User: How does an antibody grip a site where small alanines leave backbone exposed beside a tryptophan and two acidic residues? The target is a Methylobacterium LexA family protein.

Target: MTLPGLTETQQRAFDFIRSEVAAGRLAPTLQELADHLGLRAKSGAHRIVAELKAKGHLRRSPGRKRAIVISADAMMYAVRLPNDVNRRLHDHIAAWAATPEAVIVTAVTEYLARQP

Starting Fv: VH: QVQLQQPGAELVKPGASVKLSCKASGYTFTSGYMHWVKQRPGRGLEWIGRIKDDGDDIKYNEKFKSKATLTVDKPSSTAYMQLSSLTSEDSAVYYCARVYASYGRPEVYWGQGTTLTVSS VL: QAVVTQESALTTSPGETVTLTCRSSTGAVTTGNYANWVQEKPDHLFTGLIGGTSSRFPGVPARFSGSLIGDKAALTITGAQTEDEAIYFCALRLGNLQVFGGGTKLTVL

In silico complex, binder last:
Amino acid sequence: MTLPGLTETQQRAFDFIRSEVAAGRLAPTLQELADHLGLRAKSGAHRIVAELKAKGHLRRSPGRKRAIVISADAMMYAVRLPNDVNRRLHDHIAAWAATPEAVIVTAVTEYLARQP
Amino acid sequence: QVQLQQPGAELVKPGASVKLSCKASGYTFTSGYMHWVKQRPGRGLEWIGRIKDDGDDIKYNEKFKSKATLTVDKPSSTAYMQLSSLTSEDSAVYYCARVYASYGRPEVYWGQGTTLTVSS
Amino acid sequence: QAVVTQESALTTSPGETVTLTCRSSTGAVTTGNYANWVQEKPDHLFTGLIGGTSSRFPGVPARFSGSLIGDKAALTITGAQTEDEAIYFCALRLGNLQVFGGGTKLTVL
Repeated sequence: MTLPGLTETQQRAFDFIRSEVAAGRLAPTLQELADHLGLRAKSGAHRIVAELKAKGHLRRSPGRKRAIVISADAMMYAVRLPNDVNRRLHDHIAAWAATPEAVIVTAVTEYLARQP
Repeated sequence: QVQLQQPGAELVKPGASVKLSCKASGYTFTSGYMHWVKQRPGRGLEWIGRIKDDGDDIKYNEKFKSKATLTVDKPSSTAYMQLSSLTSEDSAVYYCARVYASYGRPEVYWGQGTTLTVSS
Repeated sequence: QAVVTQESALTTSPGETVTLTCRSSTGAVTTGNYANWVQEKPDHLFTGLIGGTSSRFPGVPARFSGSLIGDKAALTITGAQTEDEAIYFCALRLGNLQVFGGGTKLTVL
């Protein structure tokens, strides 16, 4: 998902953070983000995170080692799927080279489109 | 680390059948899908179908449903595609591609392709 | 019959950003089409790049990114390198089918 007003590097950074959280992993550290973007130092990653925060796409969760969170406009939800649904989801991902977020976003979008 | 071995070439006569193999190495079949793709010059890539590692979920492109039969041999980690009633239109490079979900994330690995020549 | 359309050829230079697009004849590309991007290099060397619209496969360089732009799927190469010269295919799930685009030949001069 492309967010308005982001440079391509900022979009890559946001997408990486989103995908790690969506996969159920902790939000990346600045070093992990720097490594993903091919940056030599954490300062480049810190600047990109600061730019994303300034544009309203991230916020800081005070007092946490992994302090980066998605803003309210891009709120992330964590849910536990029933085991049988989760197994079918993983099969579907493998069957189509999909992702959990692509499947879930699609399903929720379609469900809500049918609601009054 | 995952590698898919396909024979480099097969030469067959019109009207015959051929069974193309795709052997996974580095890992045993667990919980993934093997896809098959046809490539002809000027025709791009065509998806033939897919089969789950345990053989119980198979889906075909309708165009290939009467041409291709997908099977797996789980002990040998080998997927097969049988092509029947061969014609010159079946001459192509055929790829297998394995799709696997690792911790909810897809991974995709391609074989090197088998060049099938159907010639009198 | 559904058709997936890509630019036939694009030219870029080392260090430039280039975006390849992938359009469906059936309508706007959405997350439900699970856009995939695959690179073909000489002697039929296929390497998966992106799945599920934007998820980079392990080992794929960070300069490759996937997104939706308007009604299309997009592959963006930020800071193209000479080794990125290749043919790039997109694939979309359309109904119960996986449909490939015709491929984009990317030249890096």

Model: It must fit two helices and their connecting loop. All structures and outcomes here are model predictions, untested by experiment. HC and LC mark the antibody's heavy and light chains, each numbered sequentially; unprefixed residues are the target's.

User: In what direction, if any, would HC Tyr33His/HC Lys59Asn/LC Gly32Leu move binding?

Model: Downward, as predicted. The histidine still meets Ala94 and Ala95, but the shorter asparagine hardly reaches Trp96. The leucine rests against Thr106, which loses its hydrogen bonds to LC positions 31 and 32.

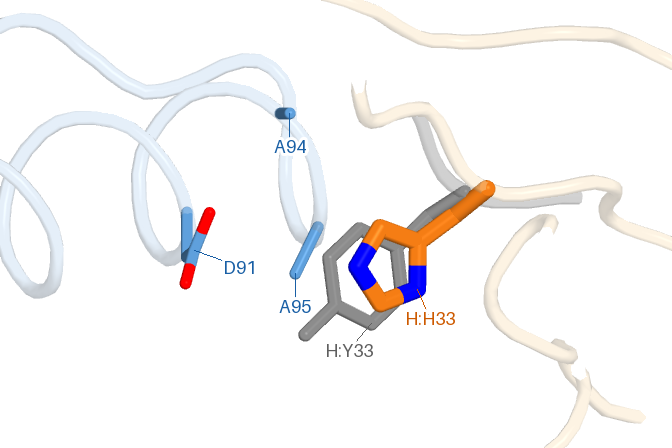
HC Tyr33His, old side chain gray and new orange, with target Asp91, Ala94 and Ala95 in blue. Here and below, any dashes link polar atoms that lie close in one sampled model; the text goes by what most predictions agree on, which may be fewer bonds.

User: Describe the predicted binding consequence of LC Thr31Val/LC Arg93Lys.

Model: Improvement. Valine gives up threonine's hydrogen bond to Thr106 but keeps Ala102 and adds Val105. Lysine, like arginine, lies against Trp96. Nonpolar packing may suit this helix face, though either change could be responsible. This becomes the running best.

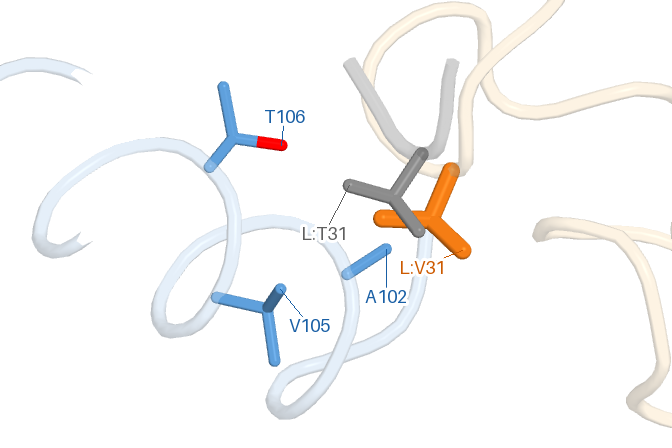
LC Thr31Val with Ala102, Val105 and Thr106.

User: Is HC Lys52Gln/LC Tyr34Phe an upgrade?

Model: No, a predicted downgrade. Neutral glutamine forfeits the Asp91 salt bridge. Phenylalanine preserves the ring's packing but lacks the hydroxyl that bonds to His92. HC Arg50 also loses a hydrogen bond to Ala95's backbone.

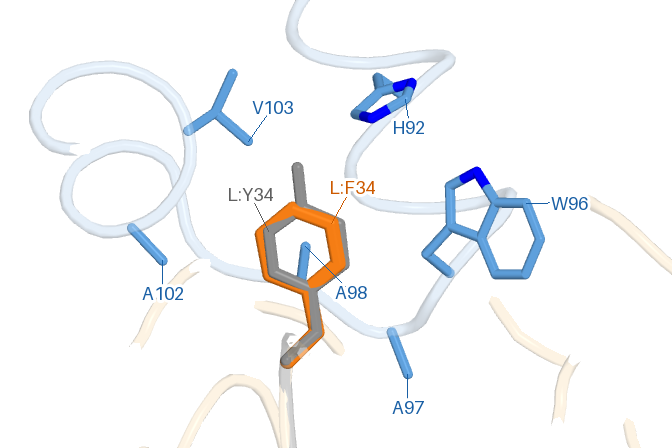
LC Tyr34Phe with His92, Trp96 and neighbors.

User: If the running best acquires LC Gly32Leu/LC Asn36Lys/LC Ser55Gln, which way would binding move?

Model: Downward, the model suggests. Leucine again replaces a backbone hydrogen bond to Thr106 with packing. Asparagine's bond to Ala97's backbone gives way to lysine's bond to Trp96's backbone, while LC position 55 still only grazes Thr99. Elsewhere, packing against Val103 and Val105 is lost.

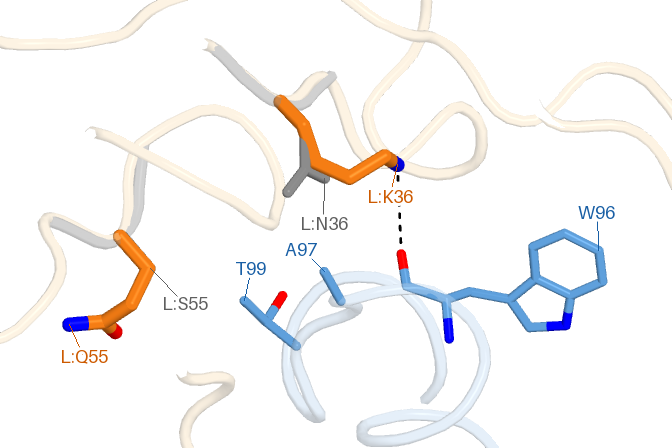
LC Asn36Lys/LC Ser55Gln with Trp96, Ala97 and Thr99, the old binder overlaid on the new pose.

User: What is the net effect of HC Ala101Gly/LC Val31Ile/LC Lys93Val?

Model: A large net loss in predicted binding. Glycine loses alanine's contacts with His90 and Ile93. Isoleucine adds contact with Glu101, and the new valine still meets Trp96. HC Arg105 loses its Glu101 salt bridge and HC Pro106 leaves Ala97 and Ala98, suggesting an unsettled CDR-H3 loop.

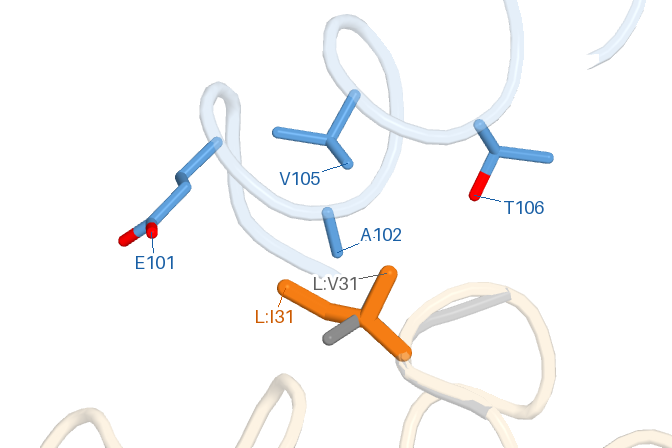
LC Val31Ile with Glu101, Ala102 and Val105, the old binder overlaid on the new pose.

User: Which way, if any, would HC Tyr100Ile/LC Ser54Asn/LC Leu97Ser move binding?

Model: Upward, by prediction. Isoleucine and serine only skim Ala94 and Trp96 respectively, like their predecessors, and asparagine newly brushes Glu101. These faint contacts don't explain the gain, though framework HC Trp47 now meets Trp96, which may help. All three changes carry forward.

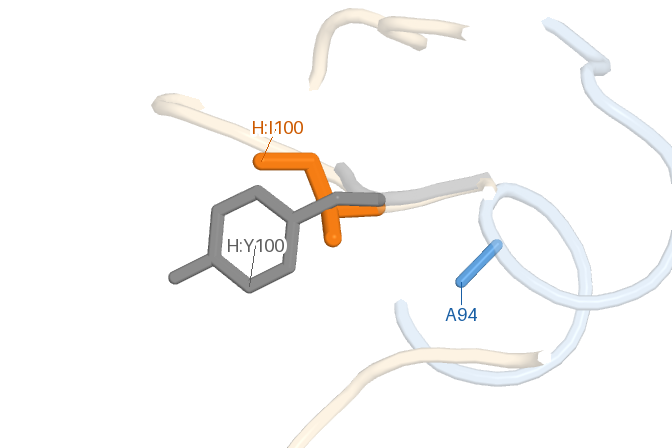
HC Tyr100Ile with Ala94.

User: What is predicted for HC Gly32Ser/HC Tyr33Lys/HC Ala101His?

Model: Decline, and a steep one. Serine makes no lasting contact, and histidine keeps His90 but loses Ile93. Lysine retains tyrosine's partners and adds a salt bridge to Asp91, yet HC Asp57 now sits near that same negative charge. HC Trp47's packing and HC Arg50's backbone bond also disappear.

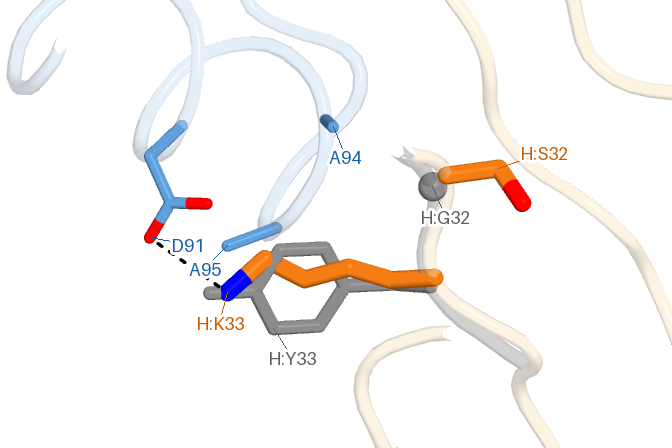
HC Gly32Ser/HC Tyr33Lys with Asp91, Ala94 and Ala95.

User: Is HC Asp56Ser/LC Gln98Leu an upgrade?

Model: No, more of a sidegrade in the model, so the running best stands. HC position 56 stays off the target, and leucine lies against Trp96 as glutamine does, suggesting the amide is dispensable.

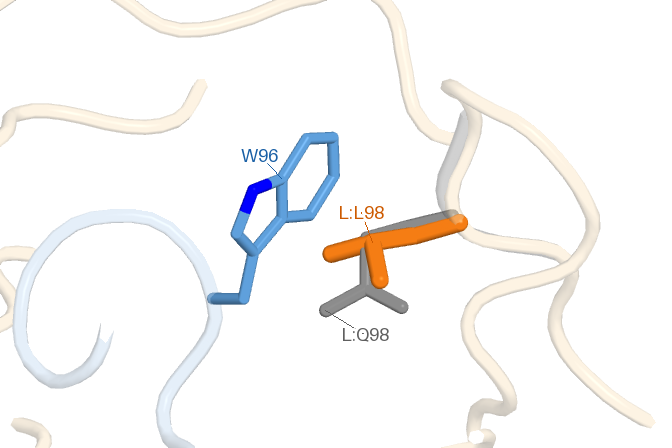
LC Gln98Leu with Trp96.

User: Suppose the running best acquires HC Gly32Ser/HC Tyr33Glu/LC Asn36Arg. Where would binding go?

Model: Sharply downward, the model predicts. Serine, like glycine, only brushes Ala94, and glutamate keeps tyrosine's Ala94 and Ala95 contacts. Arginine, perhaps too long here, loses asparagine's bond to Ala97's backbone. HC Trp47's packing and HC Arg50's backbone bond go too.

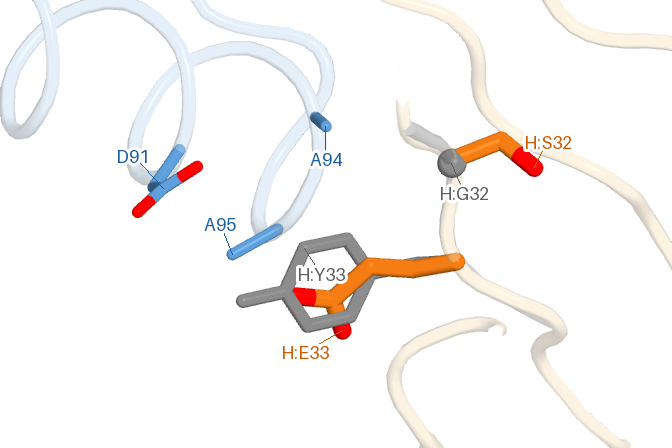
HC Gly32Ser/HC Tyr33Glu with Asp91, Ala94 and Ala95, the old binder overlaid on the new pose.

User: What is the net effect of HC Ser31Thr/HC Tyr103Gly?

Model: No net effect is predicted. Threonine, like serine, scarcely reaches Ala94, and neither tyrosine nor glycine holds any target contact. The candidate is set aside.

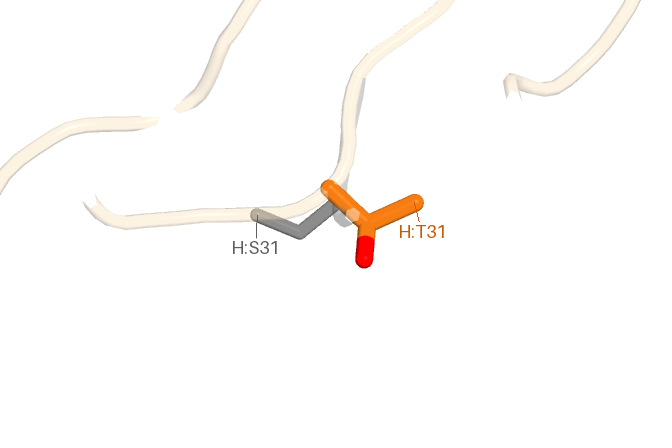
Close-up of HC Ser31Thr.

User: In what direction, if any, would LC Asn96Asp/LC Gln98Leu move binding?

Model: No direction; predicted binding stays put, as does the running best. Aspartate remains at the fringe of Trp96, and leucine again takes over glutamine's packing against that ring.

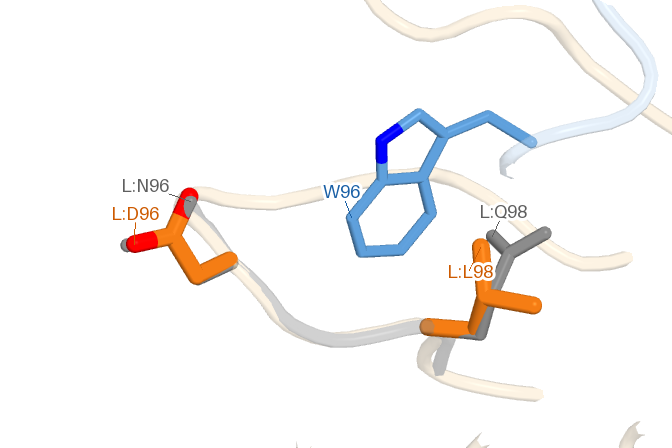
LC Asn96Asp/LC Gln98Leu with Trp96.

User: Give a verdict on the predicted consequence of HC Tyr33Met/HC Pro106Ile.

Model: Decline, a large one. Methionine keeps Ala94 and Ala95, but isoleucine retains only Ile93, whereas proline also covers Ala97, Ala98 and Thr99. Proline's rigid ring may shape CDR-H3 to this loop, though the pairing prevents separate blame. HC Trp47 and HC Arg50 both leave Trp96.

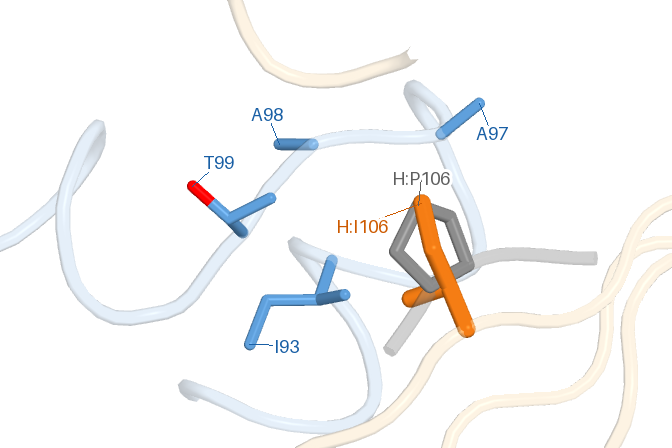
HC Pro106Ile with Ile93, Ala97, Ala98 and Thr99.

User: Is HC Lys59Arg/LC Tyr34Ser/LC Ser97Gly an upgrade?

Model: No, a major predicted downgrade. Tyrosine bonds to His92 and spans Trp96, Ala98, Ala102 and Val103; serine reaches only Ala98, probably leaving a gap. Arginine loses most of lysine's contact with Trp96, while LC position 97 stays peripheral.

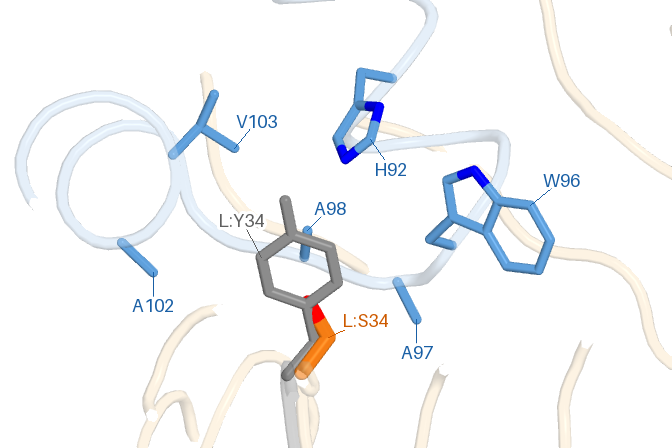
LC Tyr34Ser with His92, Trp96, Ala98 and neighbors.

User: If the running best acquires HC Ser31Thr/LC Asn96Asp, where would binding move?

Model: Probably nowhere; the prediction stays flat. These positions only graze Ala94 and Trp96 respectively, before and after, and neither change is kept.

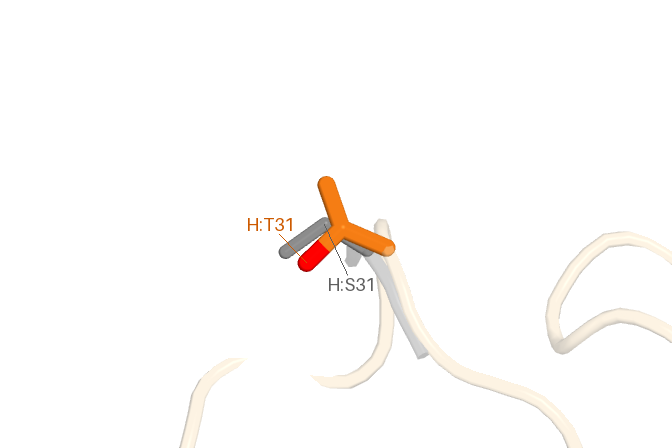
Close-up of HC Ser31Thr.

User: Which candidate comes out best overall?

Model: The one carrying HC Tyr100Ile and LC Thr31Val/Ser54Asn/Arg93Lys/Leu97Ser. It is predicted to bind better than the start, with moderate confidence in the interface.

Its sequence: VH: QVQLQQPGAELVKPGASVKLSCKASGYTFTSGYMHWVKQRPGRGLEWIGRIKDDGDDIKYNEKFKSKATLTVDKPSSTAYMQLSSLTSEDSAVYYCARVIASYGRPEVYWGQGTTLTVSS VL: QAVVTQESALTTSPGETVTLTCRSSTGAVTVGNYANWVQEKPDHLFTGLIGGTNSRFPGVPARFSGSLIGDKAALTITGAQTEDEAIYFCALKLGNSQVFGGGTKLTVL

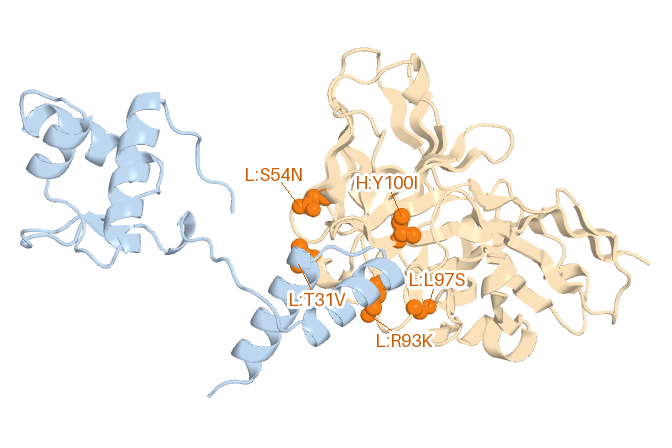
The final complex, target pale blue and binder pale orange, with changed side chains as orange spheres.

User: What does this target want from a binder?

Model: Because changes come in groups, individual preferences are inferences. The predictions favor tyrosine at LC 34 for broad packing and a bond to His92, proline at HC 106 against the loop, and alanine at HC 101 beside Ile93. They favor tyrosine at HC 33 over Ala94 and Ala95, and valine at LC 31 against Ala102 and Val105.

Polar HC His35, HC Arg50 and LC Asn36 bond to exposed backbone, while HC Lys52 and HC Arg105 pair with Asp91 and Glu101. Trp96 is surrounded by HC Trp47, HC Arg50, HC Lys59, LC Lys93 and either glutamine or leucine at LC 98.

The predictions disfavor candidates that shrink LC Tyr34, replace HC Tyr33 or HC Pro106, put leucine at LC 32 or long cations at LC 36, or sacrifice either salt bridge.